The target is a DNA polymerase Y family protein from Eubacteriales.

Target sequence: MGQRHILHCDCNSFYASVEMQEHPELRGKSIAVCGDPEARHGIVLTASYPAKRMGVKTAMPIWEAEQHCRDLIVVPANYGKYQKYSSYVREIFRDYTDQVESFGLDEAWLDITGSLGLFGDPVKIAKEISDRIKRELGITVSIGVSFNKITAKFGSDYKKPDAITVIEPDTYKQIVYPLPVGDLFQ

Starting binder: NFRELFEDAVELAEDMFPDKKELKEVIKKLAELVKEMEKLSKEGGPKFLPKKLFKKIVEEGQKRQ

The predicted pose of the binder on its target:
């Protein structure tokens, strides 16, 4: 039985990235996307990386996020916009494989085991996907390249943003065994 | 899909726990975790399952060193 080749693709700060793609004046700024139309009464759904560096986190009340980040720009969510970008990302995925399992709007597992003969090795495919998402959609993705869905997900969470992390069958134990579990899973 | 995630977790456990008695114990704990998460998923919980499964596997491996 041959080894599976699984990608886990995780669009970085997806809602915030879409907002910055659509609104160039927001690029590079500390922003938080909130689900409540009255943004100050809600929670952070997604924060840009500058805001994350200031300590803004998912699920944090907006009033608390503003205490961490005085120049925070709060943007109401527009789910139709995010659904559209999610569909564009899926169209890119389906150029490489029919085996796409979506996991929310911003994540997916791709089984590319049957695609290597046509498209090259798994890392090459991951790089092409990442480059196309940037070029065509203006957003970034972190990709885990691995042998099953769990280790692929671990790989995409290991380094963000805009990163490709390979987790191999014979080396993943060396990464995970020495560290406290809390440090590994942030 | 919970079944596929469980199967992938068992695959990892088989790789990490060559002793059959330890493996059976770990698989039982993974199955219990999946059952708990399936109960919660009717309330929106499946997104955390891959992380929780991997965390459990690592914890059991560290315990048995």
């Amino acid at each position: 039985m041959g080894q599976r080749h699984i990608l886990h693709c995780d669009c970085n700060s997806f809602y915030a990235s879409v907002e910055m793609q659509e609104h160039p004046e927001l690029r590079g700024k500390s922003i938080a996307v909130c689900g409540d139309p009255e943004a100050r009464h809600g929670i952070v759904l997604t924060a840009s990386y500058p805001a994350k560096r200031m300590g803004v986190k998912t699920a944090m009340p907006i009033w608390e996020a503003e205490q961490h980040c005085r120049d925070l720009i709060v943007v109401p969510a527009n789910y139709g916009k995010y659904q559209k970008y999610s569909s564009y990302v899926r169209e890119i995925f389906r150029d490489y494989t029919d085996q796409v399992e979506s996991f929310g709007l911003d994540e997916a597992w791709l089984d590319i085991t049957g695609s290597l003969g046509l498209f090259g090795d798994p890392v090459k495919i991951a790089k092409e996907i990442s480059d196309r998402i940037k070029r065509e959609l203006g957003i970034t993705v972190s990709i885990g390249v691995s042998f099953n869905k769990i280790t692929a997900k671990f790989g995409s969470d290991y380094k963000k943003p805009d990163a490709i992390t390979v987790i191999e069958p014979d080396t993943y134990k060396q990464i995970v065994y020495p560290l406290p579990v809390g440090d590994l899973f942030q | 899909n919970f079944r596929e995630l469980f199967e992938d977790a068992v695959e990892l456990a088989e790789d990490m726990f060559p002793d059959k008695k330890e493996l059976k114990e770990v698989i039982k704990k993974l199955a219990e975790l999946v059952k708990e998460m399936e109960k919660l998923s009717k309330e929106g919980g499946p997104k955390f399952l891959p992380k929780k499964l991997f965390k459990k596997i690592v914890e059991e491996g560290q315990k048995r060193q």

All structures and all effects of sequence changes described here are computed predictions, not measurements.

## Round 1: F54R

With F54R, predicted affinity falls sharply. In the starting design, the first baseline, F54 extends from binder helix 3 into a hydrophobic patch of target I150, F154, Y172, V176 and F185. The variant has no reliable modelled placement, probably because arginine brings a charge where an aromatic ring was sheltered from water.

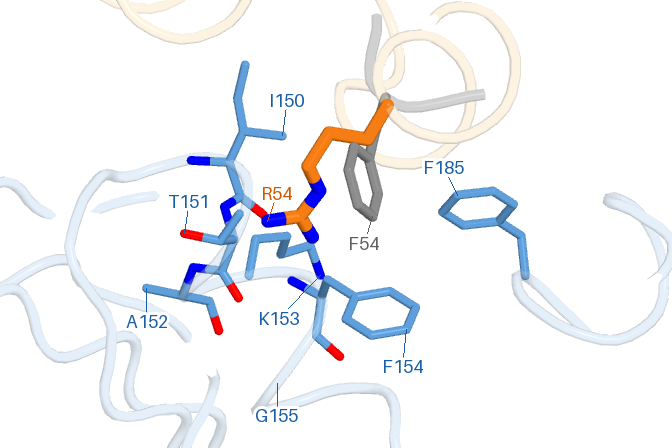
F54R overlaid on the baseline pose, with the old side chain gray, the new one orange and target residues, including I150, F154 and F185, blue. In every panel, a dashed line is a polar contact in that particular model; the text goes by what most predictions agree on, which may be fewer bonds.

## Round 2: E11P/K51R/K55E

E11P/K51R/K55E ranks far worse. Binder E11 makes a salt bridge to target R4 and a hydrogen bond to N148, while both lysines rest against target F185, with K55 also reaching V181. Proline could disrupt helix 1, but with three changes and an uncertain pose, none can be singled out.

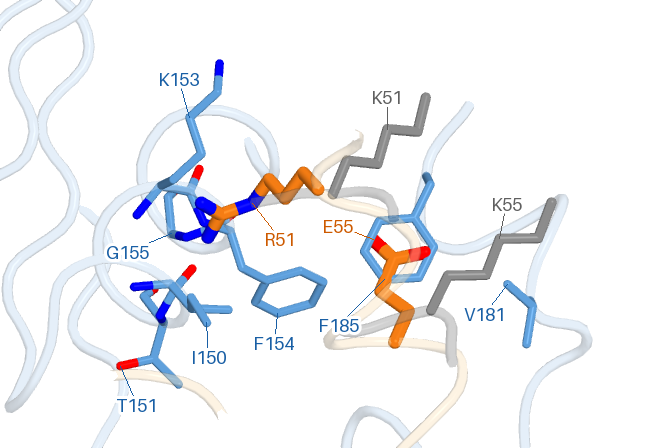
K51R and K55E on the baseline pose, with target K153, V181 and F185.

## Round 3: L12M

L12M brings a large predicted loss. In helix 1, the binder's leucine fits against target F147, T151 and Y172. Methionine is also hydrophobic, yet yields no convincing complex, suggesting that the site prefers leucine's shorter, branched shape.

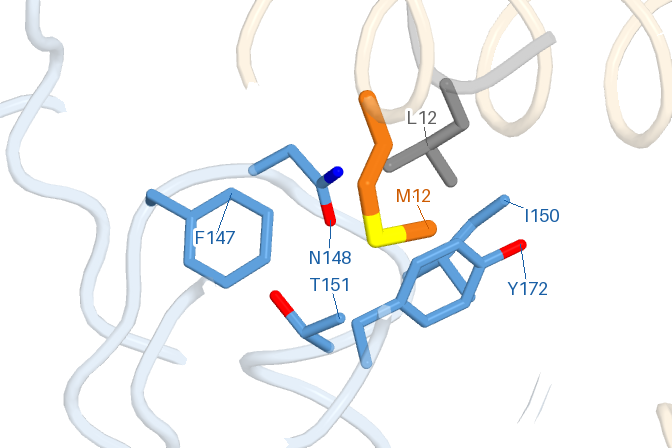
L12M among target F147, T151 and Y172.

## Round 4: E11A/K51Q/V58I

Predicted binding is greatly reduced by E11A/K51Q/V58I. Alanine cannot reproduce E11's polar bonds to target R4 and N148. The other changes alter side chains that meet target F185 (K51) and V176 (V58). The variant's placement is too uncertain to show which matters most.

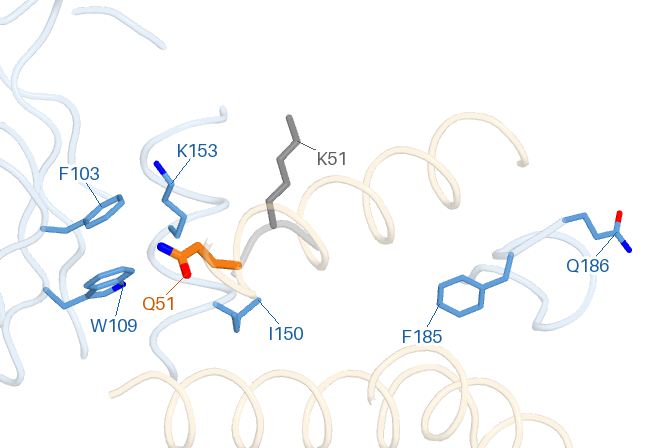
K51Q with target W109, K153 and F185.

## Round 5: D8I

D8I is computed to be strongly unfavorable. From binder helix 1, D8 forms a salt bridge with target R4, hydrogen-bonds to N148 and the K149 backbone, and lies against I150. Isoleucine offers neither charge nor side-chain hydrogen bonds, which likely explains why no dependable pose emerges.

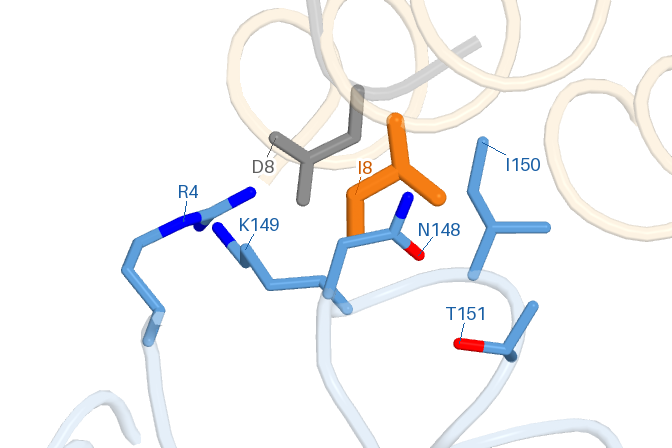
D8I on the baseline pose, with target R4, N148 and K149.

## Round 6: N1P/D8L/K55T

Predicted affinity drops steeply with N1P/D8L/K55T, and the binding arrangement is unresolved. Binder N1 has a backbone hydrogen bond to target E101, and K55 touches target V181 and F185. Either change may contribute, but round 5 suggests that a hydrophobic replacement for D8 could be enough.

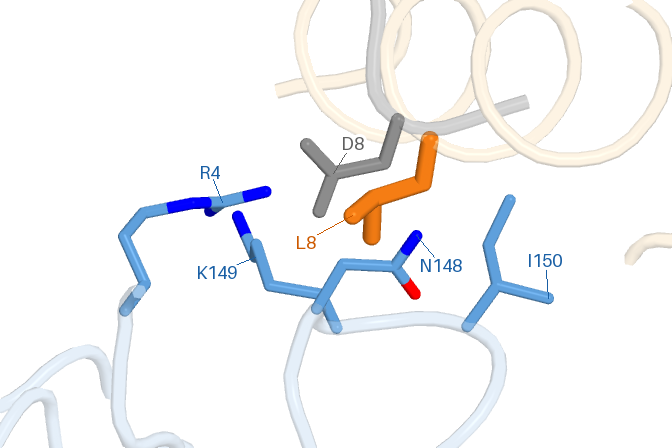
D8L on the baseline pose, beside target R4, N148, K149 and I150.

## Round 7: L53G

L53G ranks far below the baseline. Binder L53 leans on target I150, and glycine removes that side chain while making helix 3 more flexible. Lost packing and a weakened helix are both plausible causes, with no trustworthy pose to separate them.

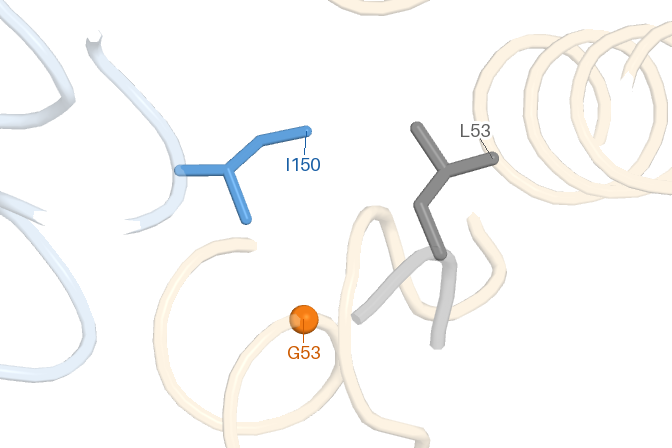
L53G on the baseline pose, next to target I150.

## Round 8: L12M/F54Q/G61S

L12M/F54Q/G61S produces a large predicted loss and no well-defined complex. L12M is already unfavorable alone, and F54Q adds a polar amide at the target's hydrophobic patch. Binder G61 only grazes target Y177, and the effect of serine there cannot be separated out.

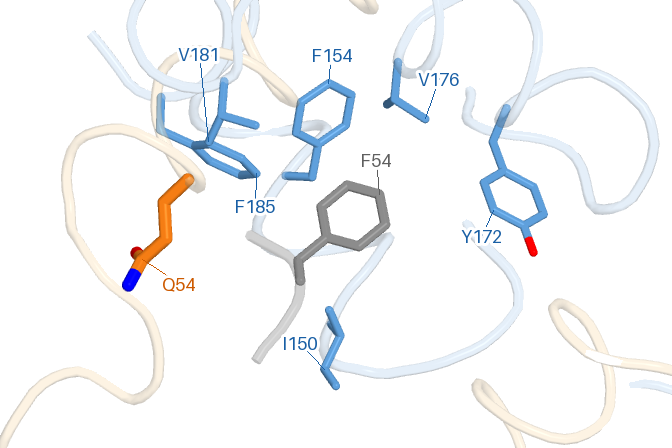
F54Q on the baseline pose, with target I150, F154, V176 and F185.

## Round 9: K51E

Predicted binding improves with K51E, which becomes the baseline. Lysine and glutamate both lie against target F185 from helix 3, so the contacts do not explain the gain. A negative charge may simply suit this lysine-rich stretch of the binder.

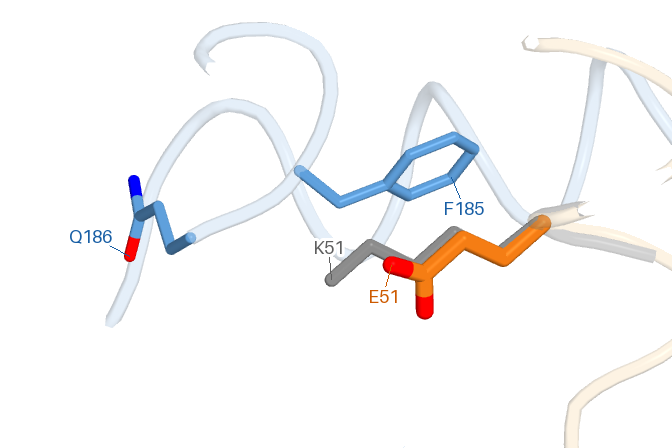
K51E beside target F185 and Q186.

## Round 10: E4L/P46A/F54Q

E4L/P46A/F54Q ranks far worse than the new baseline and cannot be placed with confidence. Leucine cannot keep binder E4's salt bridge to target K149, while P46 has only marginal contact with target F103. F54Q is the leading suspect, though not isolated, since it removes the ring facing target I150, F154, V176, L184 and F185.

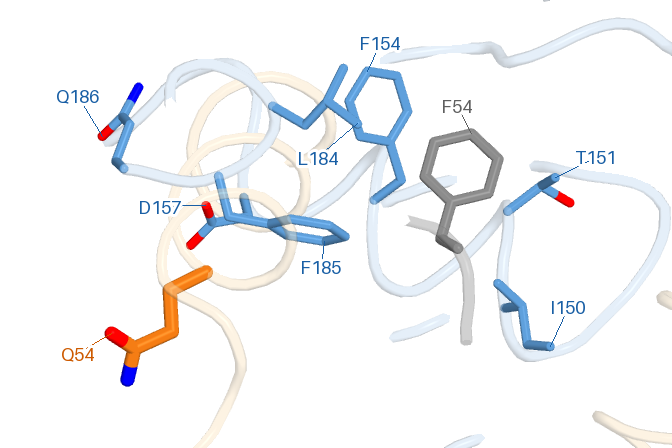
F54Q on the baseline pose, with target I150, F154, L184 and F185.

## Round 11: E4D/P50A/G61A

Predicted affinity rises with E4D/P50A/G61A, and all three join K51E in the baseline. Binder D4 loses the salt bridge to target K149 and remains near the like-charged E101. A50 only brushes target W109 and I150, where proline sat against W109 and K153, while A61 makes fuller contact with target Y177 than glycine did.

Elsewhere, binder P46 now meets target W109, and binder K47 gains a salt bridge to target E107. The two alanines may steady helix 3 and let it settle differently, but the gain belongs to the set.

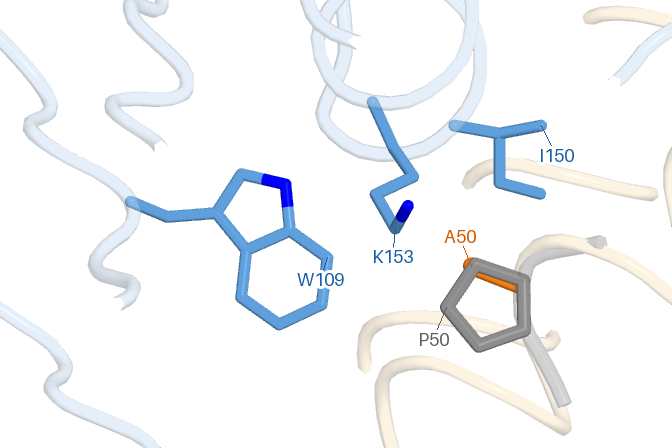
P50A with target W109, I150 and K153.

## Round 12: L5T

L5T is computed to be unfavorable. Leucine reaches from helix 1 to target W109 and K149, whereas threonine touches target I150 instead, and binder L53 loses its own contact with I150. The smaller, more polar side chain seems to fill this space less well.

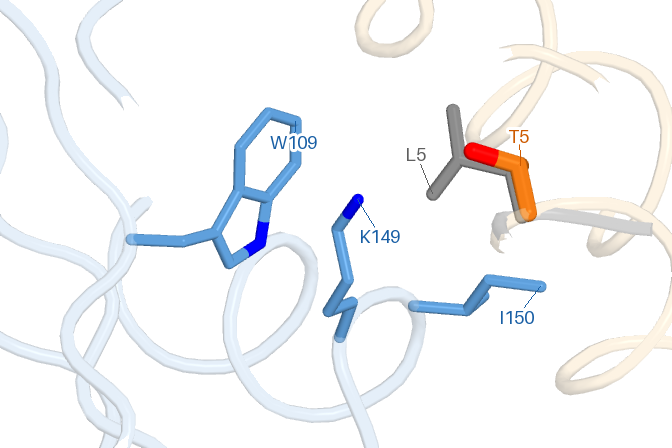
L5T with target W109, K149 and I150.

## Round 13: E11P/G44A/K55R

E11P/G44A/K55R reduces predicted binding. P11 gives up the bonds to target R4 and N148, and loop residue 44 loses its faint contact with target F103. R55 still lies against target L184 and F185, trading packing on V181 for a hydrogen bond to its backbone.

Binder D15 gains packing with target K173, but binder N1, L12 and A61 lose contacts with target E101, N148 and Y177, respectively. Proline in helix 1 is a plausible cause, though it is not tested alone.

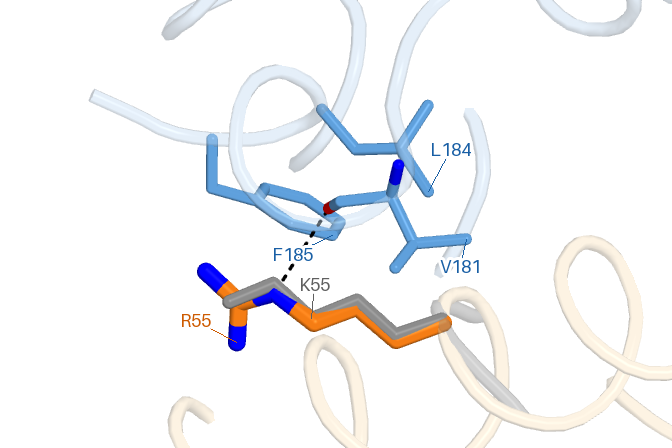
K55R with target V181, L184 and F185.

## Round 14: A9E/A50S/A61L

A9E/A50S/A61L causes a steep fall in predicted affinity, leaving no credible pose. Binder A9 and A50 sit at the edge of target I150, A50 also near W109, and A61 meets target Y177. Added polarity beside I150 or excess bulk at position 61 could be responsible.

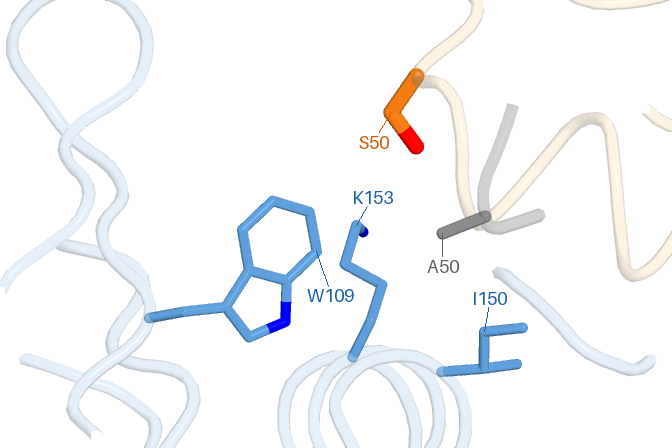
A50S on the baseline pose, with target W109, I150 and K153.

## Round 15: K47S

K47S gives a predicted gain and is kept. In helix 3, lysine lies along target F103, E107 and K153, with a salt bridge to E107. Serine retains the F103 contact and hydrogen-bonds to both E107 and K153. Binder A50 now meets target K153, while binder E51 loses a salt bridge to it. A small hydroxyl may suit this mixed-charge site because it engages both partners without placing a positive charge beside K153.

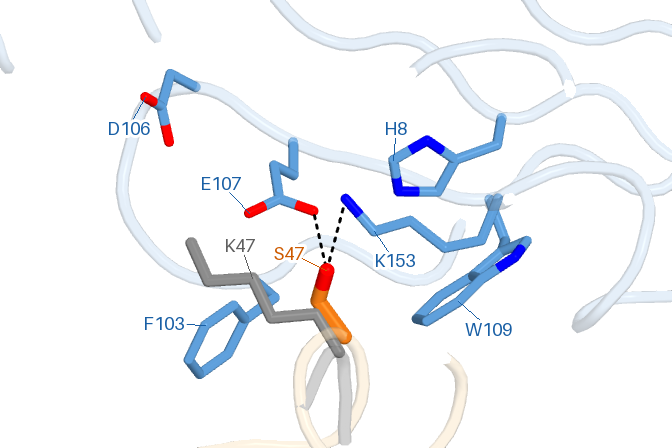
K47S with target F103, E107 and K153.

## What the target wants

The best design carries E4D/K47S/P50A/K51E/G61A. It ranks far better than the start, and its interface is predicted with confidence.

Final binder: NFRDLFEDAVELAEDMFPDKKELKEVIKKLAELVKEMEKLSKEGGPSFLAEKLFKKIVEEAQKRQ

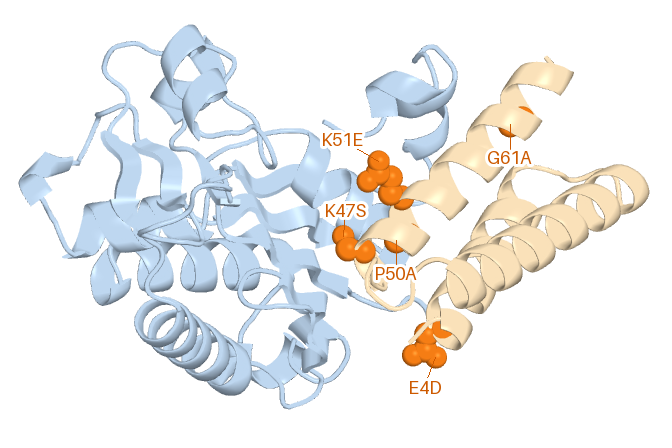
The final complex, with the target pale blue, the binder pale orange and side chains that differ from the start as orange spheres.

The predictions favor a hydrophobic center built from binder helices 1 and 3. Aromatic F54 covers the target patch around I150, F154 and F185, supported by leucines at 5, 12 and 53. A single change at each of these positions ranks worse, even the conservative L12M. Binder M16 and V58 extend this surface toward target Y177 and V176, though neither is tested alone.

Around that center, the predictions favor specific polar partners: binder D8 at target R4 and the N148–K149 segment, and a small hydroxyl at binder 47 for target E107 and K153. Binder E11 also appears worth keeping, although it is only changed in combinations. Glutamate is preferred to lysine at 51, and D4, A50 and A61 are supported as a group. The modelled bonds from binder D15 to target Y172 and K173, and from binder Q62 to the target backbone at Y177 and L179, remain untested.

The predictions argue against polar or charged residues at 54, hydrophobic replacements at 8, threonine at 5, glycine at 53 and, less certainly, proline at 11. They also suggest that fit matters more than preserving every salt bridge, since the favorable changes in rounds 11 and 15 both give some up.